# Side-chain changes in a minibinder against ribosomal protein bL12

The target is bL12, a protein of the large subunit of the bacterial ribosome. The site lies on its N-terminal helices, which an alanine-rich linker joins to a C-terminal domain.

Target sequence: MATLTIDEIVEAIKNMSVLEVAELVKRLEEEFGVSAAAMVAAAPAAGAAAGAPAQAEEKTEFDVILKSPGKNKIQVIKVVREITGLGLKEAKELVDNAPKPIKEGVPKEEAEQIKKKLEEAGAEVELK

Starting binder, 83 residues: SPRRPGGGRGGRRRRRRRRLLRQIDTLITLIIALSLLIDDLEEEIRQEGIDDEERERKRERIRAYARLIRTLQAITRQKRAQL

Predicted complex (target, then binder):
């Protein structure tokens, strides 16, 4: 039992005082040589999604709709981020506002793979 | 057969890369979890019946979690640079 799960880590953080959380931040900065003054310049990993939809000719293409994140919202957000390339905030908003399309206009095989990944994370998914 | 884990560099590089990717994955998952905790606290602040002292305690907690998130994001960027 040497490994903590993310849930256990989150629970521990919830039980810490604000002062203890601030001390954790300081220790992390020292351990890794980073500064909390680092910018919130969260470069979204993707940038392609918002401006990239080429005009799609209607072929045998499917939309992948996230109907519900289910029980494991954290994992679903992570999978959505991997699939879409969206930044963390955008992926979280998309999942929070389900039902929402995750991907539009993708080939059937890709849509099925995406659906499978999301269902493995616990989500309810619809292909249209 | 050229399958030699004792060849050294290829295996060690692959293990380090795999370790970094796992660490990044863990950091991102924790950042997401903390972001959701902040959302919960913000919702609680909007509830009726909460007094001003409790509201301020929750705001302080939100600020502490936000700072932790920023630190974790900086660590994540540092680890990505090592890939």
């Amino acid at each position: 039992m040497a490994t903590l799960t993310i849930d256990e880590i989150v629970e521990a953080i919830k039980n810490m005082s604000v002062l203890e959380v601030a001390e954790l931040v300081k220790r992390l900065e020292e351990e890794f040589g980073v500064s909390a003054a680092a910018m919130v310049a969260a470069a979204p990993a993707a940038g392609a999604a918002a401006g990239a939809p080429a005009q799609a000719e209607e072929k045998t293409e499917f939309d992948v709709i996230l109907k519900s994140p289910g029980k494991n919202k954290i994992q679903v957000i992570k999978v959505v981020r991997e699939i879409t390339g969206l930044g963390l905030k955008e992926a979280k908003e998309l999942v929070d506002n389900a039902p929402k399309p995750i991907k539009e206009g993708v080939p059937k095989e890709e849509a099925e793979q995406i659906k499978k990944k999301l269902e493995e994370a616990g989500a309810e998914v619809e292909l249209k | 057969s050229p399958r030699r884990p004792g060849g050294g560099r290829g295996g060690r590089r692959r293990r380090r890369r795999r370790r970094l990717l796992r660490q990044i994955d863990t950091l991102i998952t924790l950042i997401i979890a903390l972001s959701l905790l902040i959302d919960d606290l913000e919702e609680e602040i909007r509830q009726e019946g909460i007094d001003d002292e409790e509201r301020e305690r929750k705001r302080e907690r939100i600020r502490a979690y936000a700072r932790l998130i920023r630190t974790l994001q900086a660590i994540t960027r540092q680890k990505r640079a090592q890939l």

The binder starts with two helices against the target, the first also reaching the C-terminal domain. Each mutant is made from the running best and compared with it. All structures, and all verdicts on binding, are computed rather than measured.

## Mutant 1: R61E and A74S

Do R61E and A74S weaken or strengthen binding?

Prediction: They weaken it greatly. In the starting binder's second helix, R61 hydrogen-bonds to the backbone of target M16, and A74 rests on target V34. The mutant has no reliable placement, so its contacts cannot be read. Losing a hydrogen-bond donor or putting a hydroxyl against valine could each be responsible. The starting design remains the running best.

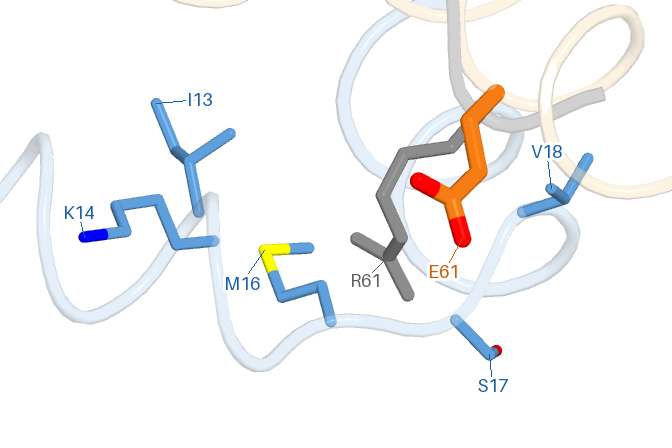
R61E near target I13, K14, M16, S17 and V18, with the old side chain gray, the new one orange and target residues blue. Each close-up shows one of several predicted models, with close polar atoms joined by dashes; the text goes by what most predictions agree on, which may be fewer bonds.

## Mutant 2: D25G and I32E

Are D25G and I32E expected to increase affinity?

Prediction: No, little change is expected. In the first helix, D25 gives up a salt bridge to target K78, and I32 its packing against target I74, I77, K78 and L88. Neither replacement makes a lasting contact. The binder shifts and its T26 meets target I6, so the lost contacts may be dispensable or compensated. Neither change is kept.

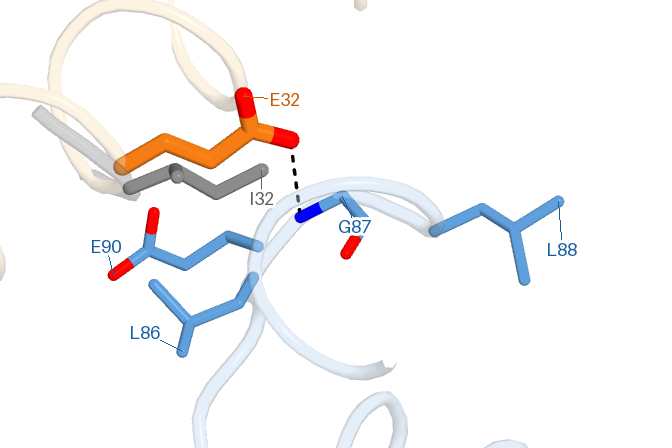
I32E near target L86, G87, L88 and E90, with the old binder overlaid on the new pose.

## Mutant 3: L36Y and A74F

How do L36Y and A74F alter the interaction?

Prediction: It is diminished. Binder Y36 keeps leucine's contacts with target K73 and I77, adds target K92 and D96, and hydrogen-bonds to the latter. Binder F74 still meets target V34. The added contacts do not explain the decline, though a phenyl ring may be too bulky for alanine's place. Both changes are dropped.

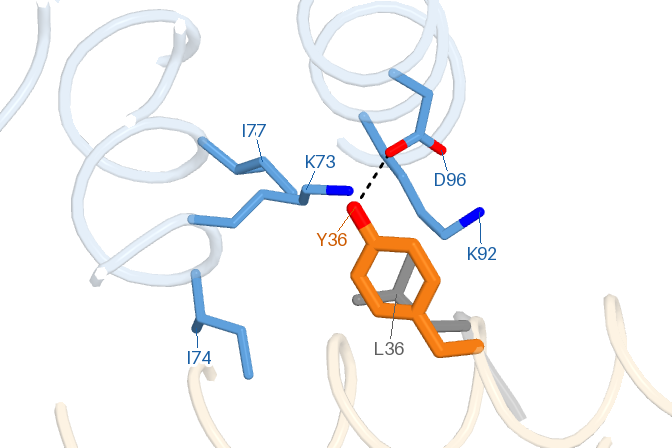
L36Y with target K73, I74, I77, K92 and D96.

## Mutant 4: T29S and R70L

If we introduce T29S and R70L, should the binder improve?

Prediction: Yes, improvement is expected. Binder R70 only grazes target A36, whereas leucine packs against it, plausibly a better match for a nonpolar surface. Binder S29 keeps threonine's contact with target I6 but loses its hydrogen bond to target K78. Elsewhere, binder Y65 gains target V21 and binder L37 loses target V10. The credit cannot be divided, and the pair enters the running best.

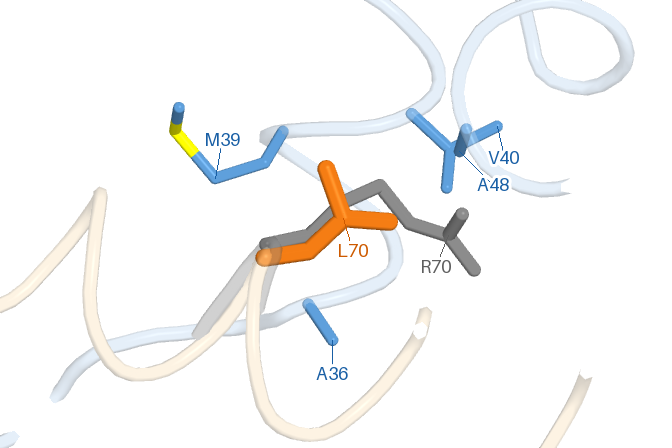
R70L near target A36, M39, V40 and A48, with the old binder superposed on the new pose.

## Mutant 5: D39A and A74V

Which way does binding move with D39A and A74V?

Prediction: Downward. Binder D39 has no stable target contact in the running best, and neither does alanine. Binder V74 still touches target V34, but the pose moves and binder L70 leaves target A36. The branched valine may hold the second helix slightly away. The mutant is set aside.

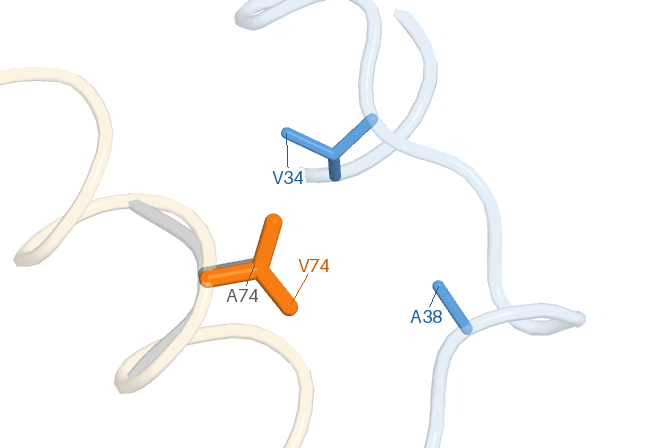
A74V beside target V34 and A38, with the old binder overlaid on the new pose.

## Mutant 6: L36H and L72F

Does the mutant with L36H and L72F hold the target more tightly?

Prediction: Seemingly yes. Binder L72 only brushes target L28, while the larger phenylalanine packs against it. Binder position 36 makes no persistent contact as either leucine or histidine. The pose adjusts, and binder L30 gains target I6. Fuller hydrophobic packing is a plausible cause, though histidine may contribute indirectly. Both changes join the running best.

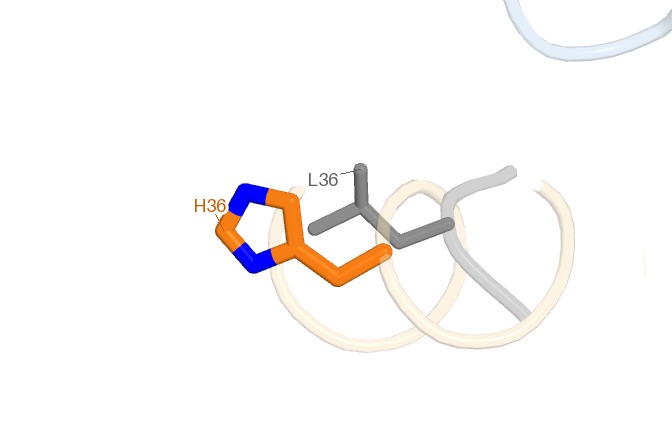
L36H, with no target residue near enough to draw.

## Mutant 7: L68M and I69D

Do L68M and I69D strengthen or weaken binding?

Prediction: They weaken it. Binder M68 meets the same target residues as leucine: I13, V21, L24 and V25. Binder position 69 stays out of contact, and binder R67 even gains a salt bridge to target E29. The contacts leave the loss unexplained. Methionine's flexibility or aspartate's poor helix propensity might matter. Neither change is kept.

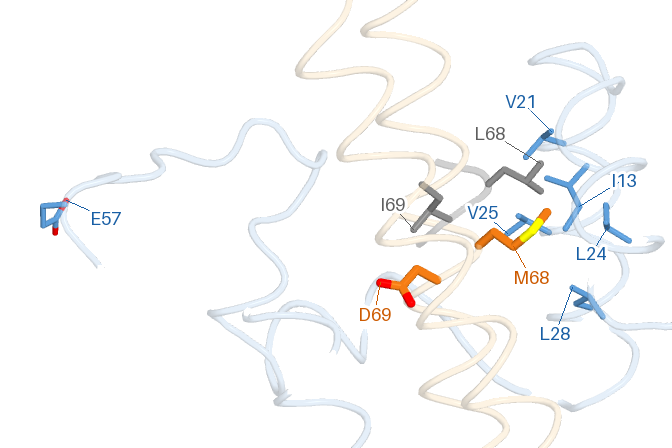
L68M and I69D with target I13, V21, L24, V25, L28 and E57.

## Mutant 8: I28E and L70D

Should I28E and L70D raise affinity?

Prediction: No, a decrease is expected. Binder L70 packs against target A36 and V40, but aspartate only skims A36, and the pose shifts. Binder position 28 has no regular contact before or after. Like the earlier arginine, a charged residue at 70 seems ill suited to this nonpolar patch. The running best stands.

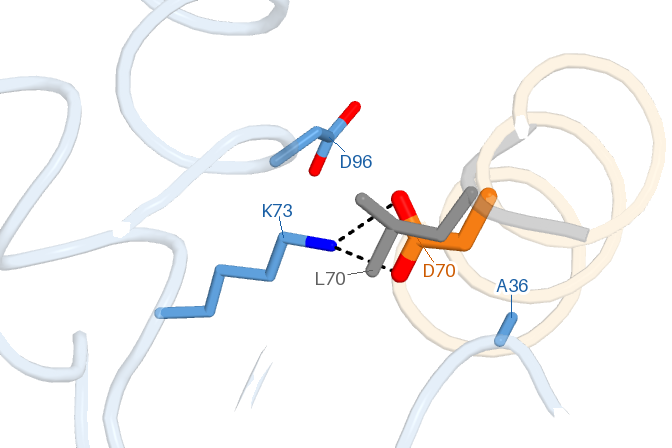
L70D with target A36, K73 and D96, the old binder superposed on the new pose.

## Mutant 9: A64Y and Q78E

What do A64Y and Q78E do to the interaction?

Prediction: They diminish it. Binder Y64 extends alanine's contact with target V21 to V18 and A22. Binder Q78, however, hydrogen-bonds to the backbone of target F32, and glutamate, lacking the amide donor, merely grazes target F32 and V34. The binder moves and its L70 loses target A36. Tyrosine's bulk or glutamate's charge could be at fault, and both are discarded.

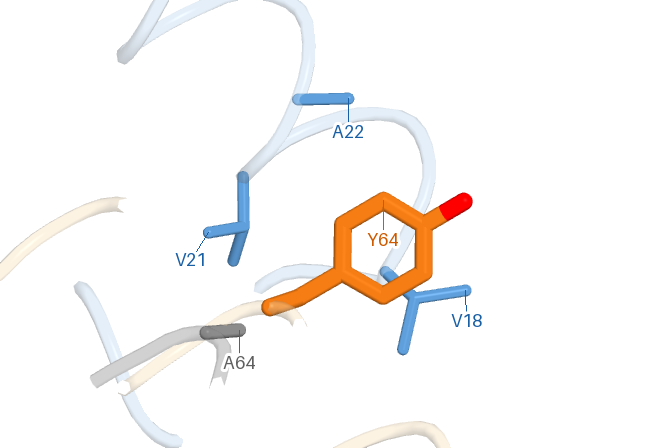
A64Y with target V18, V21 and A22.

## Mutant 10: L21M and A74E

Should we expect a better binder from L21M and A74E?

Prediction: No, expect a decline. Binder A74 now lies against target V34 and M39, and glutamate retains only V34. As the pose shifts, binder L70 loses target A36 and binder I75 loses target V34. First-helix position 21 makes no lasting contact either way. A long, charged side chain at 74 probably disturbs the neighboring packing. The running best is unchanged.

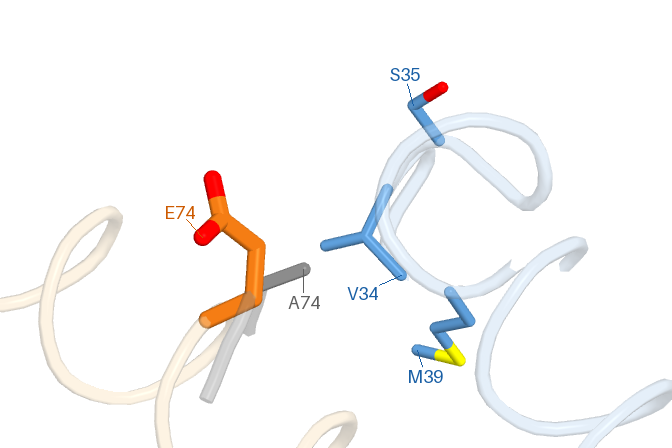
A74E with target V34, S35 and M39.

## Mutant 11: L30F and R67M

In which direction do L30F and R67M move binding?

Prediction: Neither; it stays about flat. Binder F30 adds target V10 to leucine's contacts with I6 and I9, but the pose moves and binder S29 loses target I6, perhaps an even trade. Binder M67, like arginine, only brushes target V25 and A36. The changes are not carried forward.

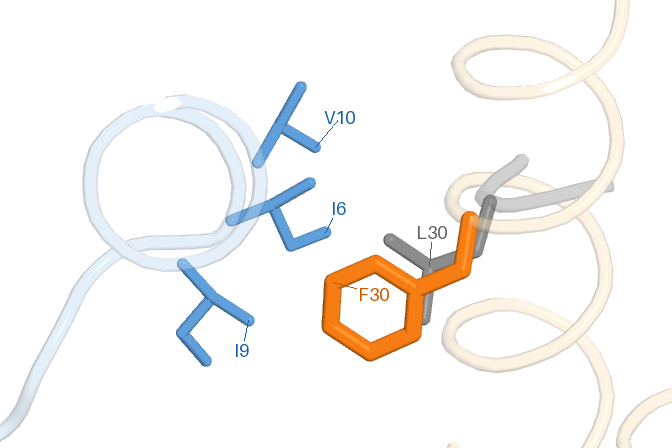
L30F with target I6, I9 and V10, the old binder overlaid on the new pose.

## Mutant 12: L21V and Q78I

Do L21V and Q78I tighten the binder's grip?

Prediction: Seemingly not; it stays similar. Binder I78 trades the hydrogen bond to target F32 for packing on target V34, so a nonpolar contact may substitute here. In a shifted pose, binder V21 gains contact with target E61, which also forms a salt bridge with binder R17. These additions bring no net benefit, and the running best stays.

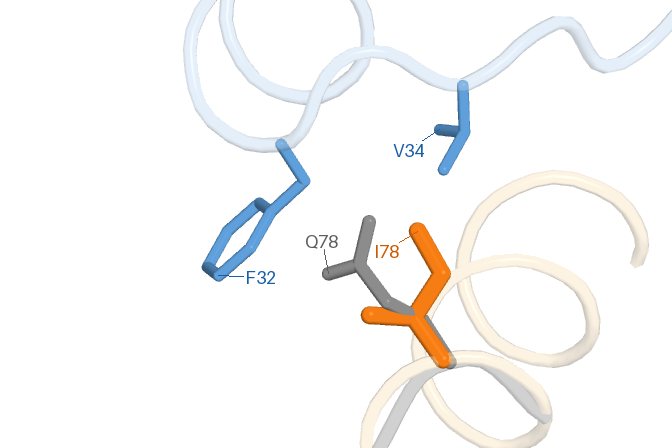
Q78I with target F32 and V34, the old binder superposed on the new pose.

## Mutant 13: D39S and E42N

Do D39S and E42N weaken or strengthen binding?

Prediction: Neither; it holds about steady. Neither first-helix acid has a stable target contact. Binder S39 just grazes target T60 and binder N42 makes no lasting contact, so these charges appear to matter little. Neither change is adopted.

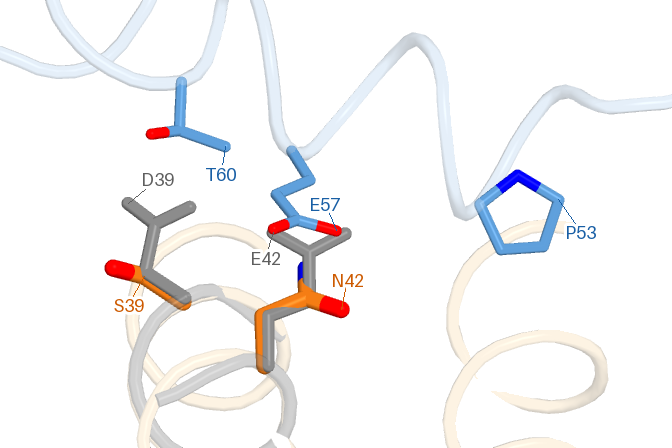
D39S and E42N near target P53, E57 and T60, with the old binder overlaid on the new pose.

## Mutant 14: I38H and A74V

Are I38H and A74V expected to increase affinity?

Prediction: No, a decrease is expected. Binder position 38 has no consistent contact before or after. Binder V74 keeps target V34 but loses alanine's contact with target M39 as the pose moves. Valine has now accompanied a decline with different partner changes, which strengthens the case against it without isolating it. The mutant is dropped.

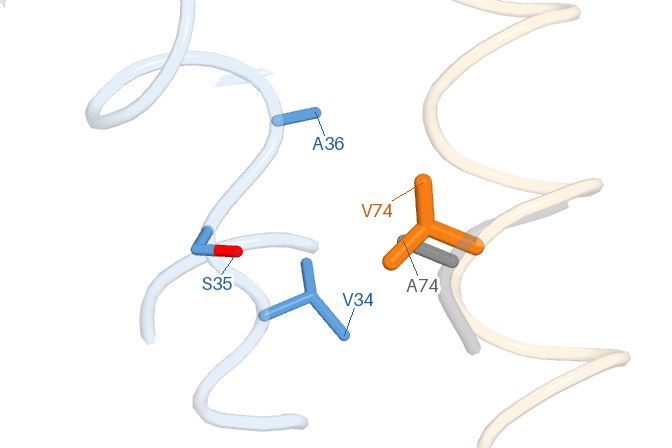
A74V near target V34, S35 and A36, with the old binder superposed on the new pose.

## Mutant 15: L21V and A64V

How do L21V and A64V affect the interaction?

Prediction: They leave its strength much the same. Binder V64 reaches target V18 and A22 as well as V21, as tyrosine did, again without an overall gain. Binder V21 only skims target E61, and in the shifted pose binder R18 forms a salt bridge with target E104. Position 64 seems to tolerate modest growth. The running best is retained.

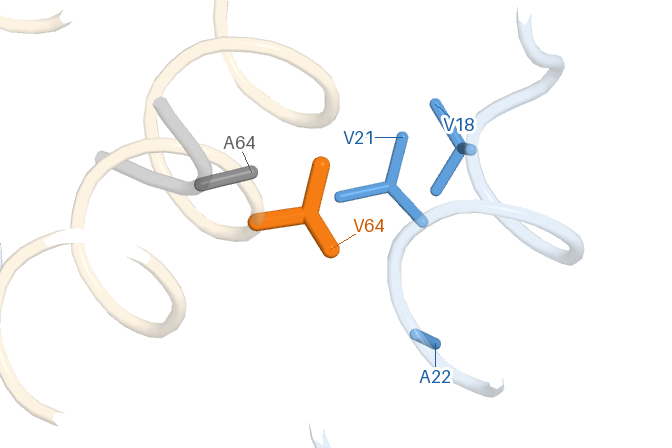
A64V with target V18, V21 and A22.

## Mutant 16: P2R and P5F

Would P2R and P5F improve the binder?

Prediction: No, expect no meaningful change. Both positions lie in the binder's N-terminal loop and make no sustained target contact before or after, which probably explains the indifference. Neither change is kept.

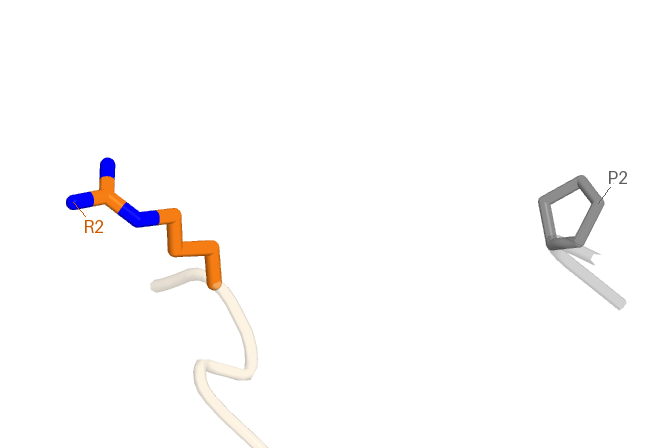
P2R, with the old binder overlaid on the new pose and no target residue close enough to draw.

## The overall best

Mutant 6, carrying T29S, L36H, R70L and L72F, is the overall best. It is predicted to bind far better than the starting design, with a confidently modelled interface.

Final sequence: SPRRPGGGRGGRRRRRRRRLLRQIDTLISLIIALSHLIDDLEEEIRQEGIDDEERERKRERIRAYARLILTFQAITRQKRAQL

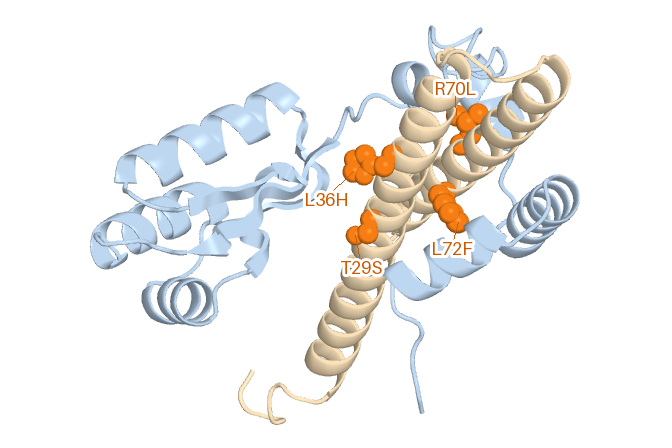
The final complex, with the target pale blue, the binder pale orange and side chains that differ from the start as orange spheres.

## What this target wants

The predictions favor hydrophobic packing on the target's N-terminal helices, with no lasting contact to its C-terminal domain. The binder's second helix carries most of the interface. Its L68 sits among target I13, V21, L24 and V25, flanked by binder A64 and Y65. Binder T71, F72 and I75 cover target L28, and binder L70 covers target A36 and V40. From the first helix, T26, S29 and L30 meet target I6, and L37 meets target K14.

Because changes came in pairs, preferences at single positions are inferences. The models favor leucine at binder positions 68 and 70, phenylalanine at 72 and a small nonpolar residue at 64. They favor alanine at 74, where every mutant with a larger or more polar residue fares worse. Binder R61 and Q78 supply hydrogen bonds to the target backbone, although isoleucine appears tolerated at 78.

The predictions argue against acidic residues at binder positions 61, 70, 74 and 78, and show no reward for extra salt bridges outside the hydrophobic site.